# Substitutions in a minibinder against a Staphylococcaceae isochorismatase-like domain-containing protein

Target sequence: MLIAIDLQNDIFDENGTGYAESTKEVRDGIEARIRQAIDEGESVLYTRNLYPEFEQEKRSLESIRFDEEIFPQFRQLLEDHGDEYVKTFYGIPPEEARKIQKKYGDEVETNRTVEFVGAETNVCVLANIMVIQNIFPQADITLNKDLSASTDRALHDKTIDVLSNMNVFIIGKGGK

Starting binder sequence: LYPVKAIMAMQGSPEDKRRQRHALMREYEEMLRNPKGLSKHEIAAVRIGLRLAQQIDRGEIEITRR

The predicted pose of the binder on its target:
């Protein structure tokens, strides 16, 4: 199972409100990993973060809609092959987490492999690893540190250290 | 059948781990050649495990020490 966190214009596009320059370093590897999941018949889940009503009243609708859109590099792959889960805060909400548990429980009982990609490492990626640990305590969770982005490299690195002590397997690019 | 755990939790020297990884790769390749009796989810787990082992063996991916 591959879970892609918030692959949206907000953090991936230069004109996104939360743009992280580090997304330039990871986006091609994330696309390749999604294509590989599709080719291998691996289940692909992804989150979409939507702004709550009080933010919509404070910002232009054009800016909000742009930020909420899946970044073009991933859009067709995720729309055609992925299962979308909506959130308005850092973690997938309990109702959506129950849907994941119900739909994928038999798969994860047999195939315990769950890999995370996306952004931000120290925010939504961290939060949703814990959500998945709660609904699938048997899962063998993997994070590729070079397929996860953050606006803060120091918090990214600290989060990797925290996760490695929270029963998460950390992998990365070889030879670098 | 837990291919990611088997690969990630290997013990021993780098050479011991390489030998164990190659043994798993041969096992997973055989299972994919003769998938009869495997569920859809078991086949997916074996494919993920084989790919991960190959990527580590090629030096494309490294396991970060916990």
């Amino acid at each position: 199972m591959l879970i892609a966190i918030d692959l949206q214009n907000d953090i991936f596009d230069e004109n996104g409100t939360g743009y992280a320059e580090s997304t330039k370093e990871v986006r091609d590897g994330i696309e390749a990993r999604i294509r590989q999941a599709i080719d291998e018949g691996e289940s692909v889940l992804y989150t979409r973060n939507l702004y709550p009503e009080f933010e919509q009243e404070k910002r232009s609708l054009e800016s909000i809609r742009f930020d909420e859109e899946i970044f073009p590099q991933f859009r067709q792959l995720l729309e055609d092959h992925g299962d979308e889960y909506v959130k308005t805060f850092y973690g997938i909400p309990p109702e959506e987490a129950r849907k994941i548990q119900k739909k994928y429980g038999d798969e994860v009982e047999t195939n315990r492999t769950v890999e995370f990609v996306g952004a931000e490492t120290n925010v939504c990626v961290l939060a949703n690893i814990m959500v998945i640990q709660n609904i699938f305590p048997q899962a063998d969770i993997t994070l590729n540190k070079d397929l996860s982005a953050s606006t803060d490299r120091a918090l990214h690195d600290k989060t990797i250290d925290v996760l490695s002590n929270m029963n998460v397997f950390i992998i990365g690019k070889g030879g670098k | 059948l837990y291919p990611v755990k088997a690969i990630m939790a290997m013990q021993g020297s780098p050479e011991d781990k390489r030998r164990q990884r190659h043994a798993l790769m041969r096992e997973y390749e055989e299972m994919l050649r003769n998938p009869k009796g495997l569920s859809k989810h078991e086949i997916a787990a074996v494919r993920i495990g084989l790919r991960l082992a190959q990527q580590i063996d090629r030096g494309e991916i490294e396991i970060t020490r916990r």

All structures and binding effects described here were predicted by computation, and none was measured.

## 1. E60→H

Binder loop residue E60 made a backbone-to-backbone hydrogen bond with target G174. Histidine here was predicted to be neutral, and the starting design remained the parent. H60 kept the bond, which requires no particular side chain.

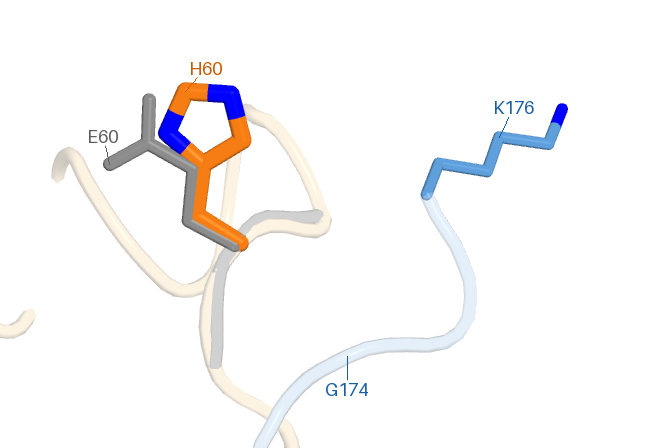
E60→H near target G174 and K176, with the old side chain gray, the new one orange and target residues blue. Throughout, dashed lines are the polar contacts of just the one model drawn; a bond that most other predictions lack is treated as absent in the text.

## 2. E42→D

In the binder's third helix, E42 lay against target T110. The variant was predicted to bind far better and became the parent.

D42 only grazed T110, but binder L1 gained a backbone hydrogen bond to that residue, while binder V4 and R47 met target F169 and E40, respectively. Binder V4 and I48 left target T113, and binder M8 left target I171. The shorter acid may have let the binder settle into a different seating.

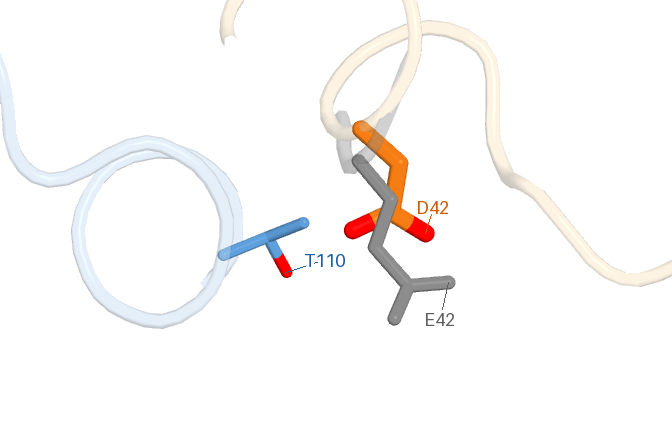
E42→D beside target T110.

## 3. A45→S, R51→A, T64→Q

Binder A45 rested on target N111, R51 hydrogen-bonded to target Q36 and formed a salt bridge with target E40, and T64 paired its backbone with target I170. Predicted affinity fell sharply, and the parent was kept. No reliable binding arrangement emerged. Removing the arginine's polar contacts was a plausible cause, but the three effects could not be separated.

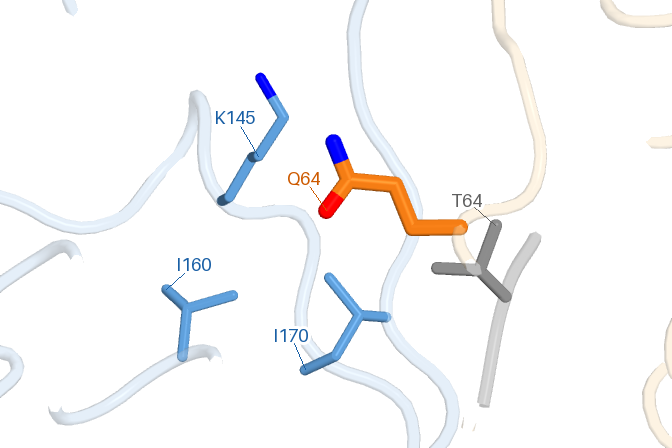
T64→Q with target K145, I160 and I170.

## 4. A44→S

Binder A44, in the third helix, lightly touched target E40, G41, E42 and N111. Serine was computed to be strongly unfavorable and was not adopted. Its hydroxyl bonded to target N111, but the contacts gained and lost elsewhere in variant 2 all reverted. The new bond may have favored the earlier seating.

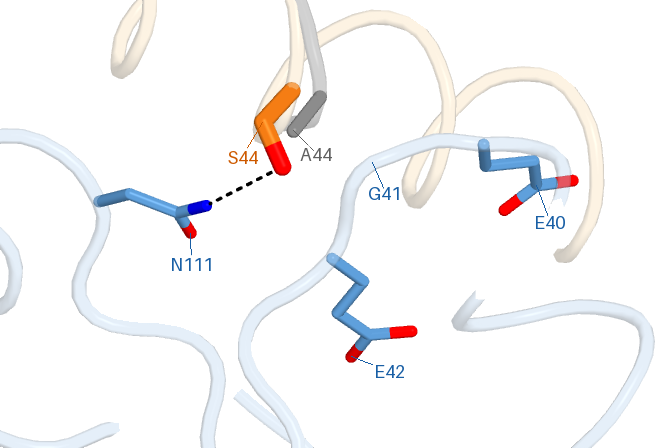
A44→S with target E40, G41, E42 and N111.

## 5. Y2→H, K36→E, A44→S

Binder Y2 lay against target R112 and hydrogen-bonded to it, loop residue K36 had no lasting target contact, and A44 skimmed target residues 40–42 and N111. Together the substitutions were predicted to be beneficial, and all three passed into the new parent.

H2 stayed against target R112 and bonded to target D140, while binder E36 remained out of contact. S44 now bonded to the backbone of target E40 instead of N111. Comparison with variant 4 suggested that the serine's effect depended on one or both accompanying substitutions.

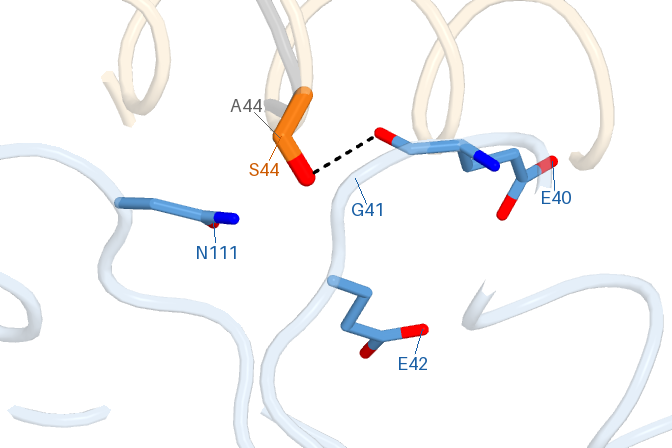
A44→S, one of three substitutions, beside target E40, G41, E42 and N111.

## 6. S39→N

Binder loop residue S39 made glancing contact with target T110. With asparagine, the design was predicted to bind worse, so serine stayed. N39 touched T110 just as lightly, leaving the decline unexplained by the contacts.

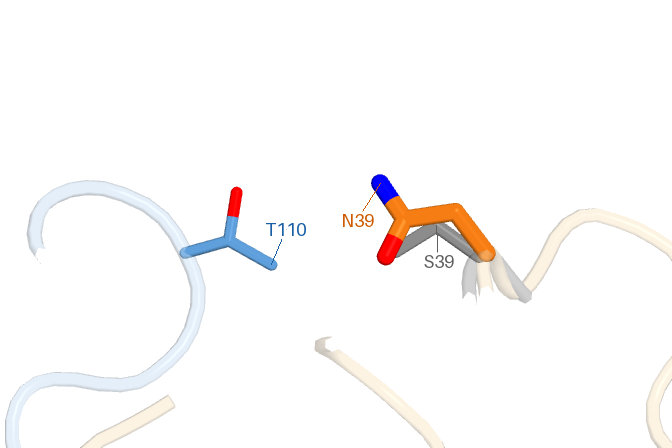
S39→N near target T110.

## 7. R47→K

Binder R47, in the third helix, leaned on target E40. Predicted affinity rose with lysine, and this variant became the parent. K47 kept both the contact and the positive charge. Its slimmer tip may have fitted this acidic patch more easily, although no new interaction accounted for the gain.

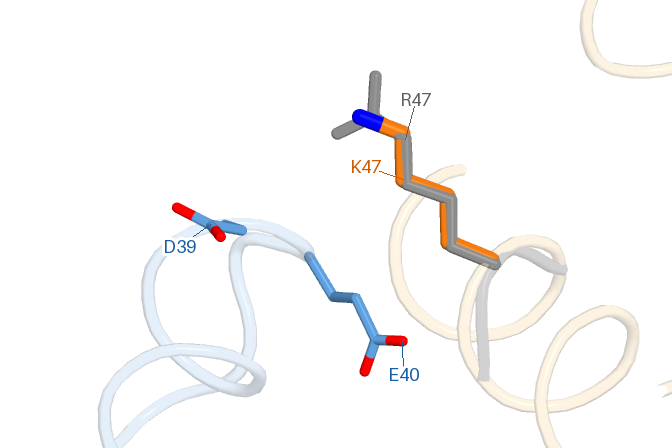
R47→K beside target D39 and E40.

## 8. E62→D

In the binder's strand, E62 paired its backbone with target G172 and lay against target G174. The substitution was predicted to be highly deleterious and was discarded.

D62 kept the backbone bond but no longer packed against G174, and binder S44 lost its bond to the backbone of target E42. Aspartate's shorter reach and lower preference for strands may both have mattered.

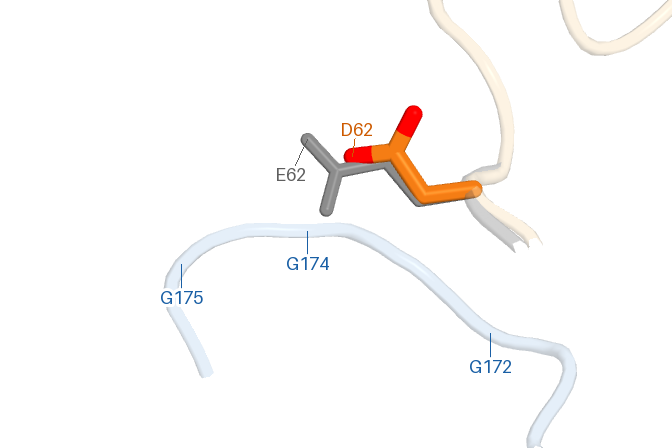
E62→D with target G172, G174 and G175.

## 9. R51→A, E62→T, R65→D

Binder R51 engaged target Q36 and E40, and E62 met target G172 and G174. Binder R65 hydrogen-bonded to target N167 and stretched along V168 and F169. This variant was predicted to bind far worse, leaving the parent unchanged.

The complex could not be modelled with confidence. Three long side chains had been shortened and one charge reversed, so several contacts were probably weakened. R51→A also occurred in variant 3 but was never tested alone.

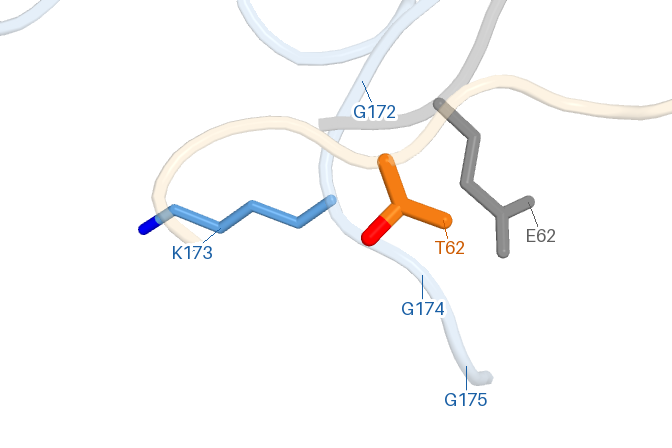
E62→T beside target G172, K173, G174 and G175.

## 10. I63→A

Binder strand residue I63 packed against target F169 and I171. Truncation to alanine was computed to be very unfavorable, and isoleucine was retained.

A63 merely brushed target I170. Binder K5 lost its salt bridge to target D140, S44 lost its bonds to the backbone of target E40 and E42, and binder V4 and I48 returned to target T113. Isoleucine probably filled a hydrophobic site that held the wider interface in place.

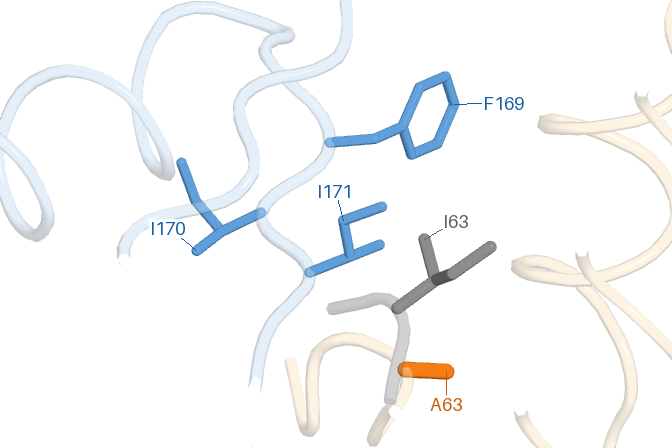
I63→A with target F169, I170 and I171.

## 11. L1→V, K5→R, L52→P

Binder L1 made backbone bonds with target T110 and R112, K5 formed a salt bridge with target D140 and touched F169, and L52 grazed target I171. Predicted affinity dropped steeply, and none of the substitutions was kept. No dependable pose was obtained. Proline lacks a backbone NH and could have disrupted the binder's third helix, though its effect was not isolated.

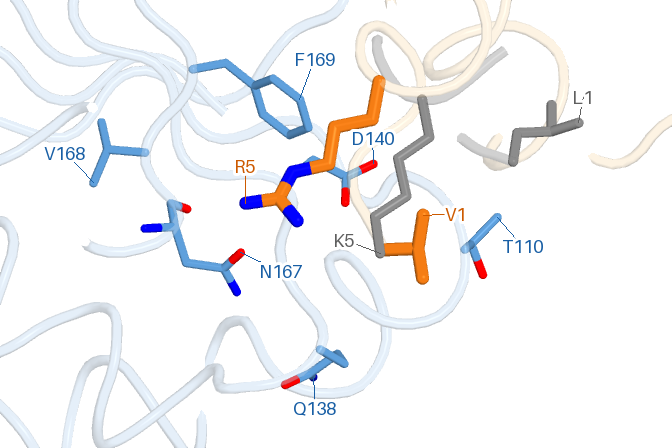
L1→V and K5→R, overlaid on the parent's pose, with target T110, Q138, D140, N167, V168 and F169.

## 12. H2→N

Binder H2 rested on target R112 and hydrogen-bonded to target D140. Asparagine was predicted to be neutral, and the parent stood. N2 preserved the R112 contact without the D140 bond, suggesting that this bond contributed little.

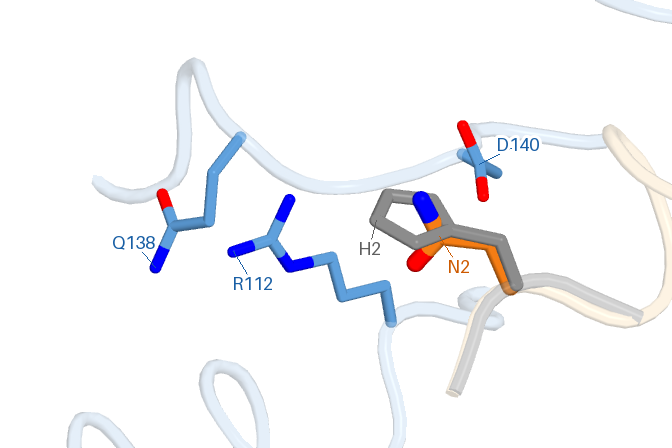
H2→N near target R112, Q138 and D140.

## 13. S44→V

In the parent, binder S44 hydrogen-bonded to the backbone of target E40, G41 and E42. The valine variant was predicted to bind about equally well and did not displace it. V44 instead packed against target G41 and E42, so nonpolar contact apparently could stand in for the hydroxyl's bonds.

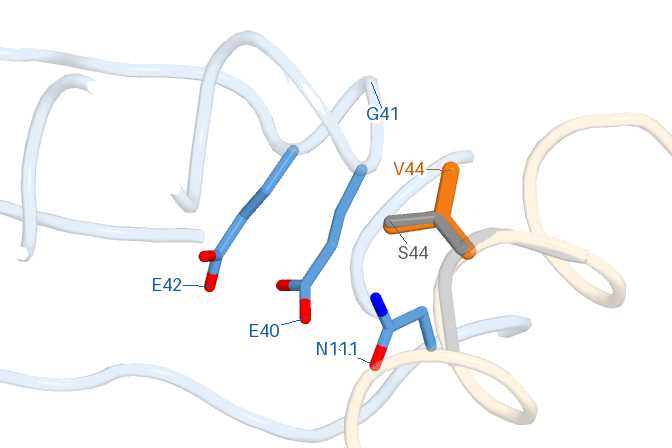
S44→V with target E40, G41, E42 and N111.

## 14. L1→K, S39→G, E60→G

Binder L1 bonded through its backbone to target T110 and R112, while binder S39 and E60 only skimmed target T110 and K173, respectively. The combination was predicted to be severely deleterious and was dropped.

The binder's placement became uncertain. Two glycines may have loosened its loops, or lysine may have been repelled by target R112, but the old contacts did not identify a cause.

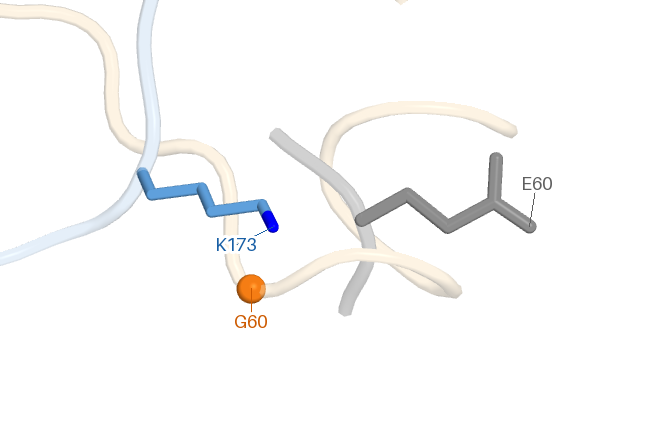
E60→G near target K173.

## 15. S44→T, I48→M, I63→Y

Binder S44 bonded to the backbone of target residues 40–42, I48 lay against target E42, and I63 covered target F169 and I171. The variant was predicted to bind much worse, and the parent was retained.

T44 kept two of those backbone partners and M48 additionally reached target T113, but Y63 only grazed target I170 and I171. Binder L1 and H2 lost their bonds to target R112 and D140, respectively, and binder K5 left target F169. As with alanine in variant 10, poor packing at position 63 was a likely contributor, although tyrosine was not tested alone.

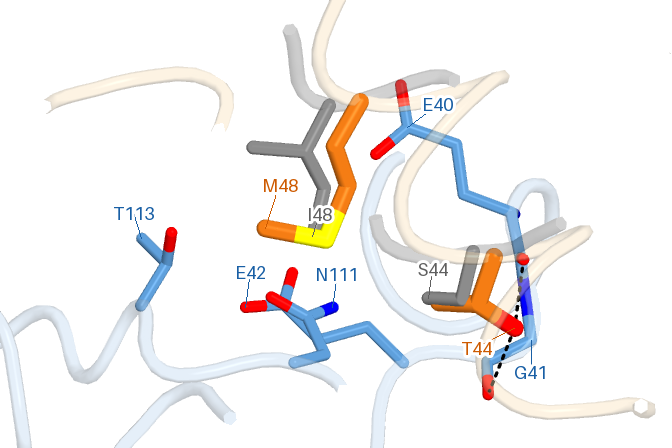
S44→T and I48→M with target E40, G41, E42, N111 and T113.

## 16. S39→G, D42→N, L52→E

Binder S39 lightly touched target T110, D42 by now packed against it, and L52 brushed target I171. These substitutions were computed to be unfavorable and were not carried forward.

G39 lost contact, whereas N42 remained on target T110. E52 packed against target I171 but brought its negative charge near target E115. That repulsion may have outweighed a new salt bridge between binder R66 and target D161, though the other substitutions could have contributed.

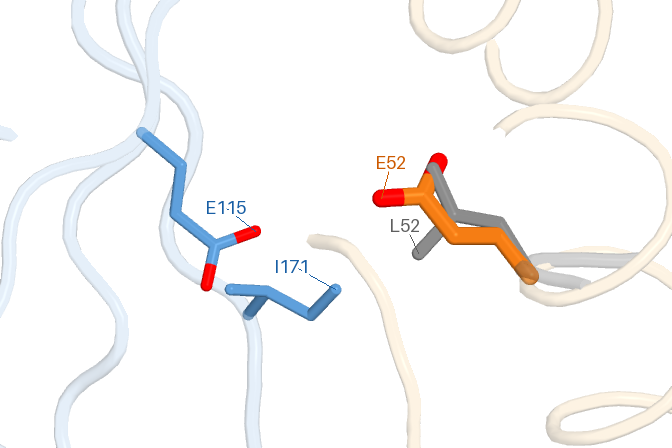
L52→E near target E115 and I171.

## 17. T64→F

Binder strand residue T64 made a backbone hydrogen bond with target I170. Predicted affinity fell greatly with phenylalanine, so threonine stayed. F64 kept the bond and added contacts with target K145, I170, I171 and G172. Those contacts did not explain the loss, but a small, β-branched residue may have suited the strand better.

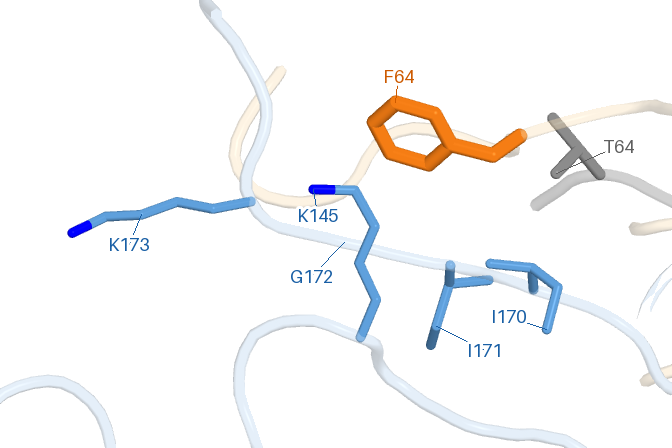
T64→F with target K145, I170, I171, G172 and K173.

## Final design and interface preferences

Variant 7 was the best design and was predicted to bind far better than the start, with a confidently modelled interface. It carried Y2→H, K36→E, E42→D, A44→S and R47→K.

Final binder sequence: LHPVKAIMAMQGSPEDKRRQRHALMREYEEMLRNPEGLSKHDISAVKIGLRLAQQIDRGEIEITRR

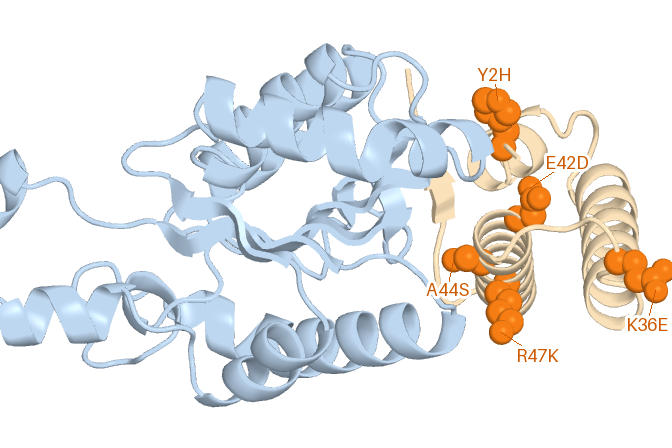
The final complex, with the target pale blue, the binder pale orange and side chains that differ from the start as orange spheres.

The predictions favored a binder strand paired with target I170 and G172, carrying glutamate at 62, isoleucine at 63 against target F169 and I171, and threonine at 64. Aspartate at 62, alanine at 63 and phenylalanine at 64 each carried a large predicted penalty.

In the binder's third helix, the predictions preferred aspartate to glutamate at 42, beside target T110, and lysine to arginine at 47, beside target E40. Position 44 accepted serine or valine in the later parent, although serine alone had been unfavorable earlier. In the binder's loops, serine was preferred to asparagine at 39, while positions 2 and 60 tolerated the polar replacements tested singly.

Binder L1, K5, R51 and R65 supplied further modelled anchors, to target T110 and R112, D140, Q36 and E40, and N167, respectively. They were replaced only in combinations, so the case for keeping them was tentative, as was the case against proline or an acid at binder position 52.